# Designing an antibody Fv against a cation transporter

The target is a cation transporter, or one domain of it: MRITLEELRASNDLVIDLLEIISLEGQHYMARLTLDGRELLLSDKRGITSLFRSSWEIQDTLATFRVRETQVVHPSAYHEMVGMEPAEIEPMRIRIQREKS

The starting antibody, numbered sequentially along each chain, is: VH: QVQLVQSGAEVKKPGASVKVSCKASGYTFTDYFMNWMRQAPGQGLEWMGWIIPEYGLTTYADKFQGRVTFTLDTSISTAYMELSRLRSDDTAVYYCAREVYIEEEDIIDKWGQGTLVTVSS VL: DVVMTQSPLSLPVTLGQPASISCRSSQSLVFLLGKILLHWYLQKPGQSPQLLIYLASYRFWGVPDRFSGSGSGTDFTLKISRVEAEDVGVYYCMQTVGNPYTFGQGTKLEIK

A model of the two together, with the target as the first chain:
Amino acid sequence: MRITLEELRASNDLVIDLLEIISLEGQHYMARLTLDGRELLLSDKRGITSLFRSSWEIQDTLATFRVRETQVVHPSAYHEMVGMEPAEIEPMRIRIQREKS
Amino acid sequence: QVQLVQSGAEVKKPGASVKVSCKASGYTFTDYFMNWMRQAPGQGLEWMGWIIPEYGLTTYADKFQGRVTFTLDTSISTAYMELSRLRSDDTAVYYCAREVYIEEEDIIDKWGQGTLVTVSS
Amino acid sequence: DVVMTQSPLSLPVTLGQPASISCRSSQSLVFLLGKILLHWYLQKPGQSPQLLIYLASYRFWGVPDRFSGSGSGTDFTLKISRVEAEDVGVYYCMQTVGNPYTFGQGTKLEIK
């Protein structure tokens, strides 16, 4: 499922339970949000995944929202590694501490 | 013309694994999510998860976490679903299905023909 | 998980008569901006499911206008104004509010 920034901004009192900042090849990042147990991929209105140049750009873009937990996720380049044993591929997750307000 | 063509029926013993293929044609494979569902004989439909072919990212239903793996080969526009440690209650028709983006929402619009997997001792 | 409950489970109908299928969810399917994440599928005998109605009320391309969907919140209805022989099969409602996506048990429509 996808979600746009417009949809997020239209909701009052929204809480993002988990922000996953997913590191891609070529210094590209994308954001997956968990809202109420639902996983949502941050996308534009055309349904194209929003790509960012850094983890900080995602955090800045979402700075106005309440986020309970943020992780940086480094998945393998699995889509490029045809024939690898899938059970041997685990993403690396790094929790980011939220700055005090 | 959009088509999803799945691999043929399989018979497996309990404890084995099965890998079902789903070859896409008539559209750009990497532009659309691929879902996997199953339907036990005479039963309703059950969602297993999806994969984003462009990035290889997966989401699995909790029920299948740890037993199911979605993979792909983008060079031949093919998605795969592998289910391990098979049990008799895994006997079902397995479907791949693509999502399209309509009215700013992801909608499953096209299903493969299904692959019967029979698990018997 | 969101539980989807369909009624009736078996629906014998005379050709040319209306049919109505109910779907209820264990929680609201209304998502952000009022979007209703409820969809209807038909599985004809020996076939894979095909999309009929998406977002509660929109007919998918090529679906006859005798099919209509309505409802919001937790209660949804699929109506067929005049049942034809090609409408035979099992009808499923599905929610996509989140993980896992879930289906109703199915309603088998038959011509009597």

All structures and binding outcomes here are computer predictions, not measurements.

1. Q: What does serine in place of light Asn99 do? A: Predicted binding is unchanged, and the starting design remains the incumbent. In CDR-L3, asparagine only grazes target Gly37, Arg38 and Glu39, and the shorter serine grazes just Gly37, so there seems to be little to lose at this stage.

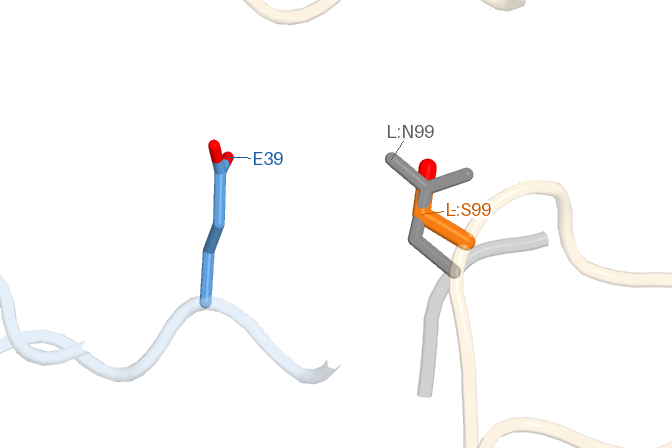
Serine in place of light Asn99 near target Glu39, with the old side chain gray, the new one orange and target residues blue. The close-ups each come from a single predicted structure, whose polar contacts are dashed; only those that persist from model to model count as bonds in the text.

2. Q: How does arginine in place of heavy Glu54 fare? A: Computed binding goes down, so glutamate stays. This CDR-H2 residue has no stable contact with the target, and the charge-reversed candidate cannot be placed reliably, which leaves the cause uncertain.

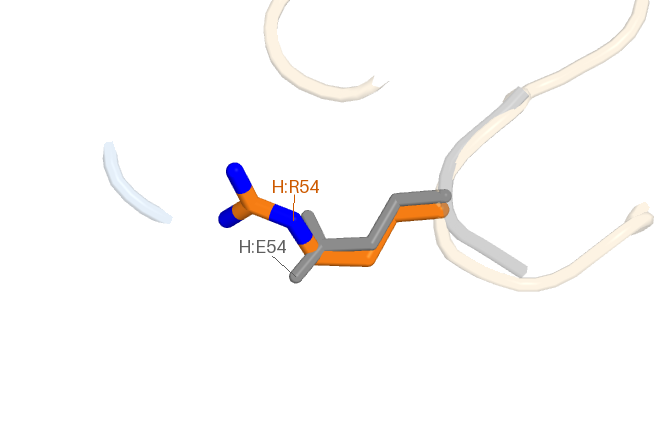
Arginine in place of heavy Glu54, with no target residue near enough to draw.

3. Q: What about phenylalanine in place of heavy Ile52? A: It gives a predicted gain and becomes the incumbent. In CDR-H2, isoleucine scarcely reaches target Leu41, whereas phenylalanine rests against both Leu41 and Arg2. Heavy Phe33 also gains contact with target Met1 and Leu41, and the backbone of heavy Asp31 hydrogen-bonds to target Arg2. The larger hydrophobic side chain probably fills spare room.

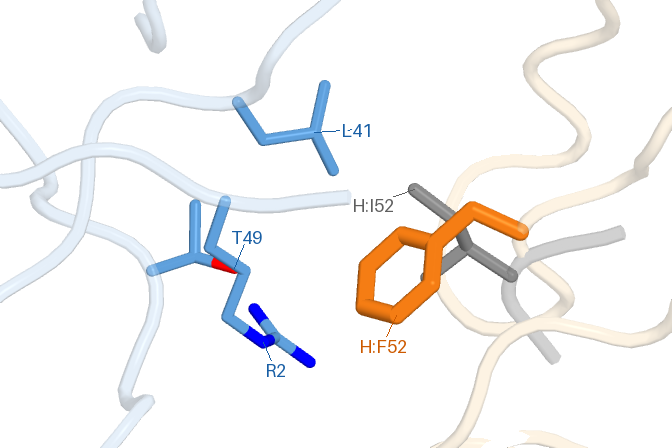
Phenylalanine in place of heavy Ile52, with target Arg2, Leu41 and Thr49.

4. Q: What follows from phenylalanine in place of light Leu33? A: The candidate is a poorer predicted binder and is set aside. This CDR-L1 leucine lies against Glu7 and Ala10 on a target helix. The ring keeps both contacts and adds target Glu6, while heavy Tyr101 loses its packing against target Lys45. A bulky aromatic group may suit this acidic surface poorly.

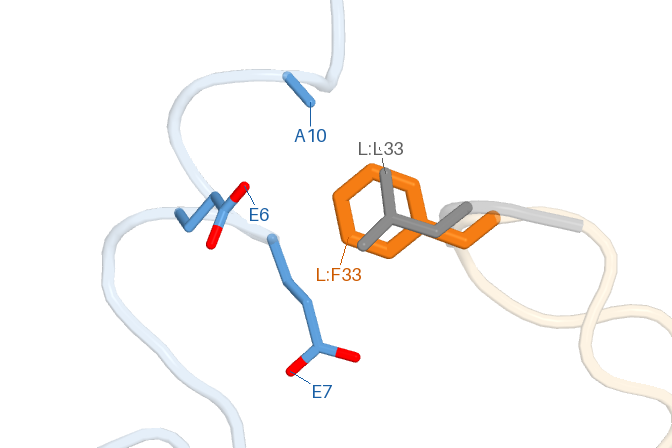
Phenylalanine in place of light Leu33, with target Glu6, Glu7 and Ala10.

5. Q: And phenylalanine in place of the neighbouring light Leu32? A: Computed binding holds about level, so leucine stays. Leucine contacts target Glu7, and the ring extends this to Ile3, Ser11, Leu14 and Leu35. Elsewhere, light Thr96 loses target Met1. Broader contact does not by itself ensure a predicted gain.

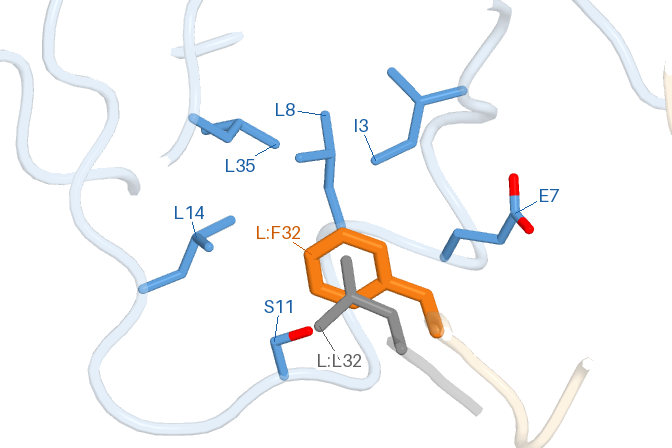
Phenylalanine in place of light Leu32, with target Ile3, Glu7, Leu8, Ser11, Leu14 and Leu35.

6. Q: What does tyrosine in place of heavy Thr58 do? A: Predicted binding is much the same, and the incumbent stands. Both residues hydrogen-bond to target Arg32 through the CDR-H2 backbone, which may explain why the side chain matters little.

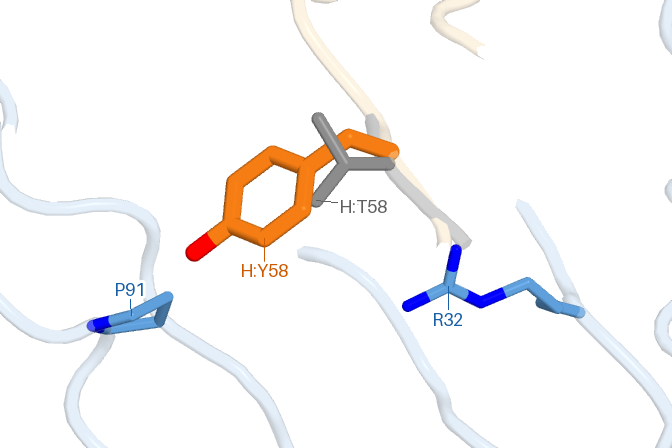
Tyrosine in place of heavy Thr58, with target Arg32 and Pro91.

7. Q: How does isoleucine in place of heavy Glu105 fare? A: There is no clear predicted gain or loss, so glutamate stays. In CDR-H3, it forms a salt bridge with target Arg38 but sits near the like charge of target Glu7. Isoleucine gives up both interactions and leans on target Met1. Removing an attraction and a repulsion together may roughly cancel out.

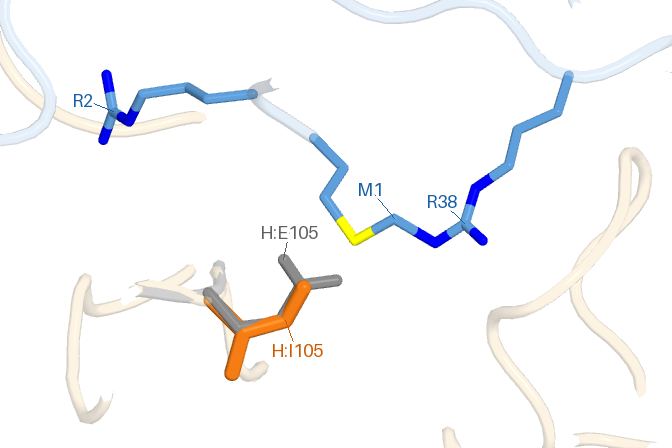
Isoleucine in place of heavy Glu105, with target Met1, Arg2 and Arg38.

8. Q: What follows from valine in place of heavy Leu57? A: Computed binding goes up, and valine joins heavy Phe52 in the incumbent. It keeps leucine's contacts with target Ile22 and Met30 and adds Arg32, so a compact, branched side chain may seat CDR-H2 better on these strands. The hydrogen bond to target Glu39 passes from heavy Thr59 to light Asn99. Heavy Trp50 gains target Leu41, while heavy Phe52 loses target Arg2 and light Leu32 eases off target Glu7.

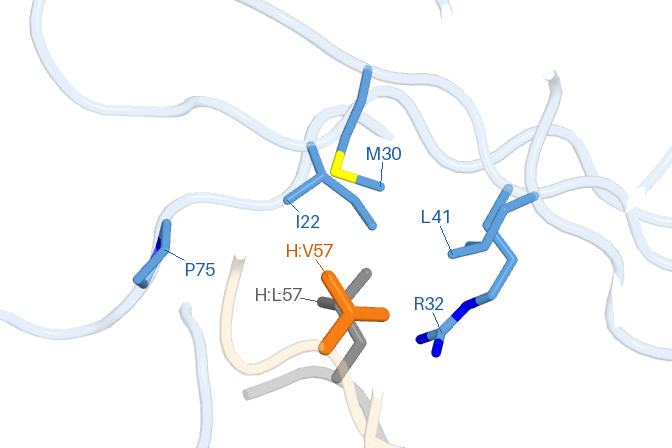
Valine in place of heavy Leu57, with target Ile22, Met30, Arg32, Leu41 and Pro75.

9. Q: What about methionine in place of heavy Tyr55? A: Predicted binding is reduced, and tyrosine stays. Both side chains reach from CDR-H2 to target Leu24, Met30, Thr49 and Leu51, so these contacts do not explain the difference. A rigid, flat ring may cover this largely hydrophobic patch better than a flexible chain does.

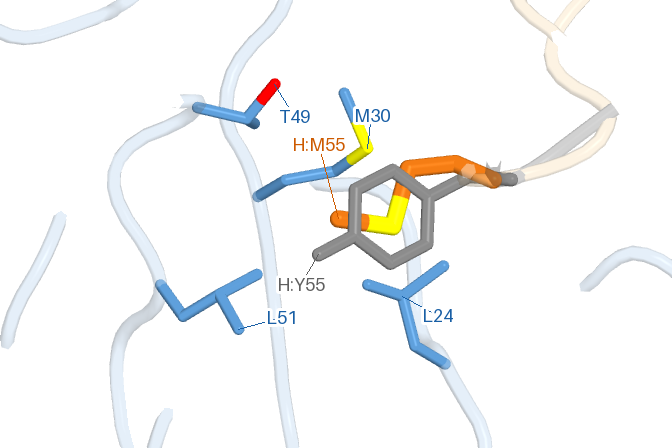
Methionine in place of heavy Tyr55, with target Leu24, Met30, Thr49 and Leu51.

10. Q: What does aspartate in place of heavy Tyr101 do? A: It brings a large predicted loss and is dropped. The CDR-H3 tyrosine lies against target Arg2, Lys45, Arg46 and Gly47 and hydrogen-bonds to the Lys45 backbone. Aspartate only brushes target Arg2, and heavy Asp106 stops packing against that arginine. Although the patch is positively charged, a short acid apparently cannot replace the ring's reach and surface.

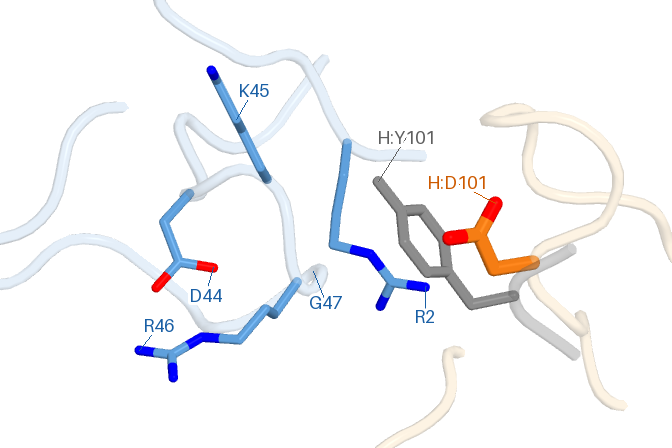
Aspartate in place of heavy Tyr101, with target Arg2, Asp44, Lys45, Arg46 and Gly47.

11. Q: How does histidine in place of light Asn99 fare? A: Computed binding goes down, so asparagine stays. Histidine keeps the backbone hydrogen bond with target Gly37 and still touches Glu39, but the hydrogen bond to Glu39 returns to heavy Thr59. Heavy Trp50, heavy Val57 and light Thr96 each lose some packing. The ring may disturb its surroundings in a way that the small serine, tried when this position was scarcely engaged, does not.

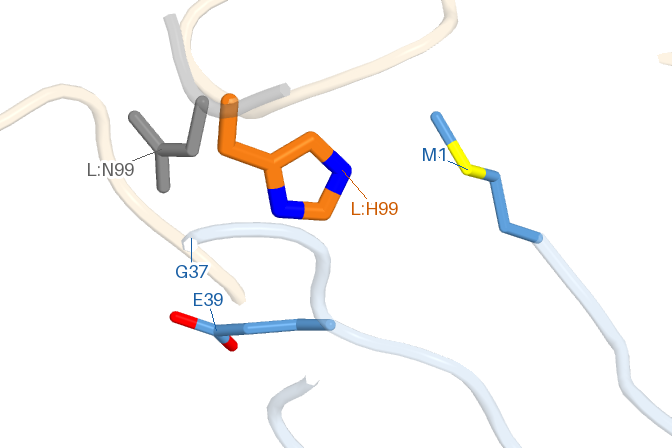
Histidine in place of light Asn99, with target Met1, Gly37 and Glu39.

12. Q: What follows from isoleucine in place of heavy Phe33? A: This is a poorer predicted binder, and the incumbent stands. The CDR-H1 ring presses against target Met1, Arg2 and Leu41, all of which isoleucine only skims. Hydrophobic character without the ring's size seems insufficient.

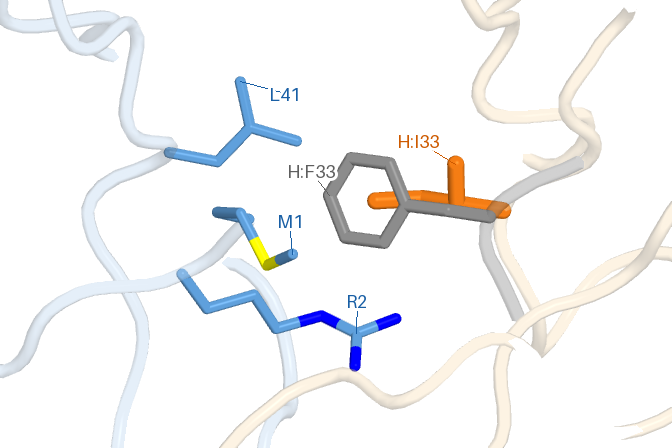
Isoleucine in place of heavy Phe33, with target Met1, Arg2 and Leu41.

13. Q: What about tryptophan in place of heavy Val57? A: Predicted binding is sharply reduced, so valine stays. Valine fits against target Ile22, Met30 and Arg32, while the tryptophan candidate yields no trustworthy arrangement of the complex. Crowding is only an inference, though it agrees with valine outranking the larger leucine.

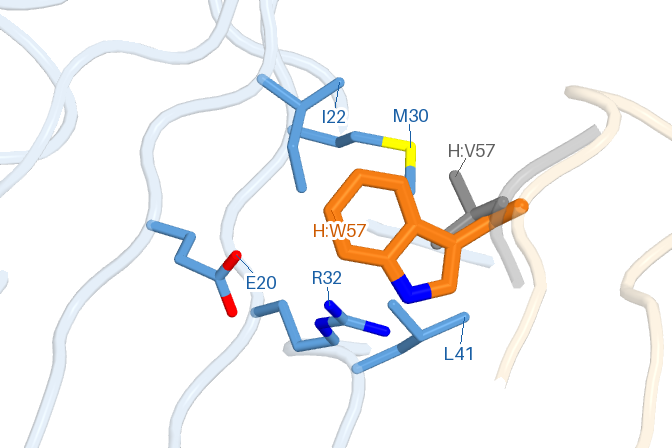
Tryptophan in place of heavy Val57, with target Glu20, Ile22, Met30, Arg32 and Leu41.

14. Q: What does leucine in place of heavy Asp31 do? A: Predicted binding is essentially unchanged, and aspartate is retained. This CDR-H1 position hydrogen-bonds to target Arg2 through its backbone in both designs, so its charge appears dispensable.

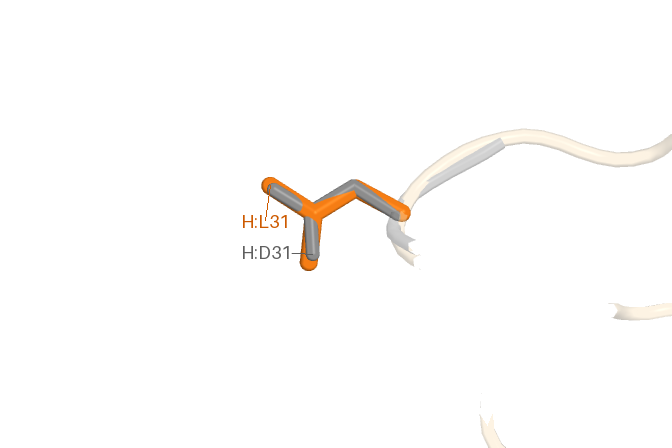
Leucine in place of heavy Asp31, with no target residue near enough to draw.

15. Q: How does glutamine in place of light Leu32 fare? A: The result is a predicted loss, so leucine stays. In the incumbent, leucine lightly touches target Ile3, Glu7, Ser11, Leu14 and Leu35, and glutamine brushes all but Leu35. Such faint contacts explain little, but the tolerance for phenylalanine suggests a preference for hydrophobic side chains.

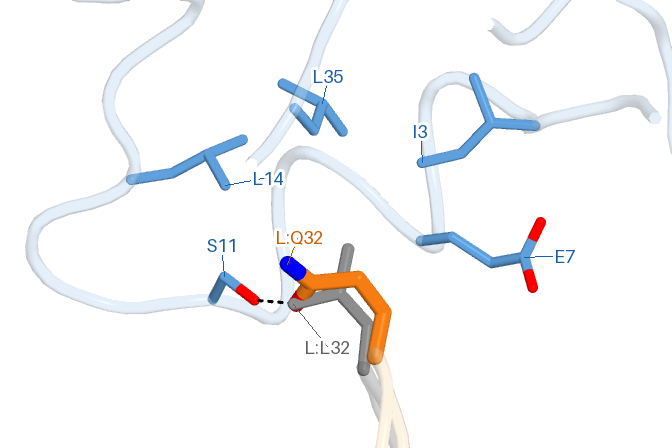
Glutamine in place of light Leu32, with target Ile3, Glu7, Ser11, Leu14 and Leu35.

16. Q: And glutamine in place of light Val97? A: Computed binding stays about level, and valine is kept. In CDR-L3, valine grazes target Arg38, and glutamine adds only a glancing contact with Asp36. Heavy Thr59 again takes over the hydrogen bond to target Glu39 from light Asn99, suggesting that this exchange alone costs little.

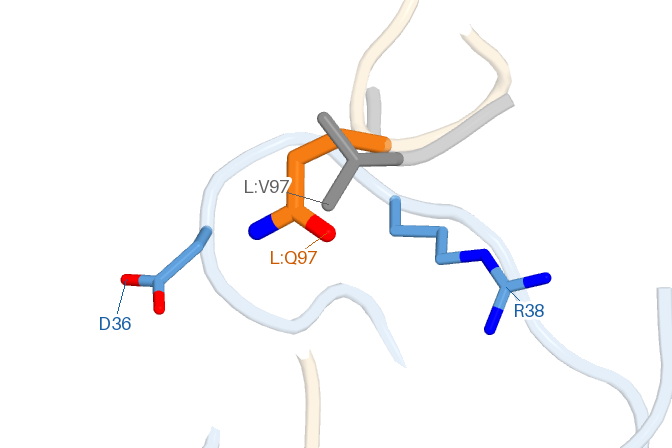
Glutamine in place of light Val97, with target Asp36 and Arg38.

17. Q: What follows from tyrosine in place of heavy Phe33? A: Predicted binding is reduced, and phenylalanine stays. Tyrosine preserves the packing against target Met1, Arg2 and Leu41 and adds a hydrogen bond to the Met1 backbone, so the contacts offer no clear cause. Stripping water from the hydroxyl may cost more than the bond repays.

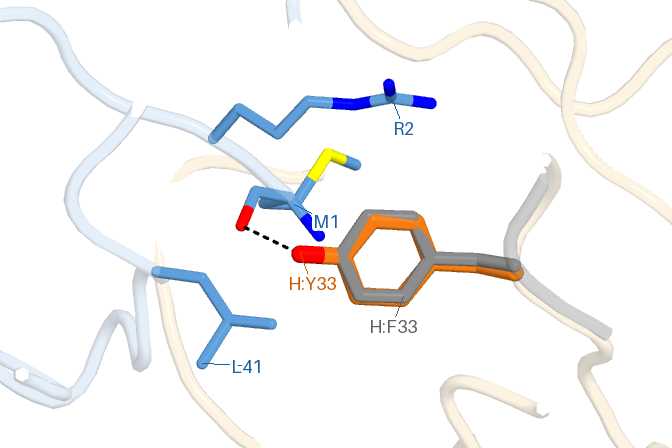
Tyrosine in place of heavy Phe33, with target Met1, Arg2 and Leu41.

18. Q: What about arginine in place of light Gly98? A: The candidate is a better predicted binder and becomes the incumbent. Glycine, lacking a side chain, hardly meets target Gly37 and Arg38. Arginine extends from CDR-L3 to lie against target Asp36 and Gly37, forming a salt bridge with Asp36 and a hydrogen bond to its backbone. Heavy Trp50 also gains target Met1. Pairing with the loop's negative charge probably accounts for the gain.

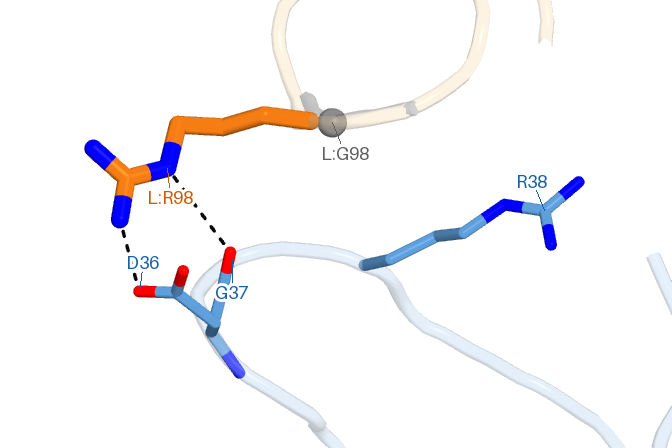
Arginine in place of light Gly98, with target Asp36, Gly37 and Arg38.

The best design overall carries three substitutions, heavy Phe52, heavy Val57 and light Arg98, and is a far better predicted binder than the start. Its sequence is: VH: QVQLVQSGAEVKKPGASVKVSCKASGYTFTDYFMNWMRQAPGQGLEWMGWIFPEYGVTTYADKFQGRVTFTLDTSISTAYMELSRLRSDDTAVYYCAREVYIEEEDIIDKWGQGTLVTVSS VL: DVVMTQSPLSLPVTLGQPASISCRSSQSLVFLLGKILLHWYLQKPGQSPQLLIYLASYRFWGVPDRFSGSGSGTDFTLKISRVEAEDVGVYYCMQTVRNPYTFGQGTKLEIK

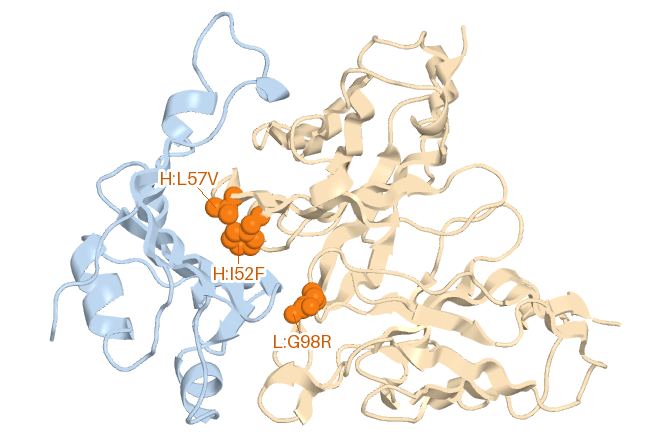
The whole final complex, with the target pale blue, the binder pale orange and the side chains that differ from the start as orange spheres.

Against this target, the predictions favor an interface built on heavy-chain aromatic rings. Heavy Phe33 covers target Met1, Arg2 and Leu41, with heavy Phe52 joining it on Leu41. Heavy Tyr55 covers the patch around target Leu24 and Met30, and heavy Tyr101 lies along the target loop from Lys45 to Gly47. Heavy position 57 does best with compact valine, light 32 with a hydrophobic residue, and light 33 with leucine over phenylalanine.

Among polar contacts, the predictions favor arginine at light 98, facing target Asp36, and a small polar residue at light 99, near target Glu39. The modelled salt bridges from heavy Asp106 to target Arg2 and from light Lys35 to target Glu7 appear in both the starting and final designs, though neither position is varied. Heavy 31, 58 and 105 and light 97 tolerate the substitutions tried.

The predictions argue against giving up the rings at heavy 33, 55 or 101, adding a hydroxyl at heavy 33, reversing the charge at heavy 54, making light 32 polar, or introducing rings at heavy 57, light 33 or light 99.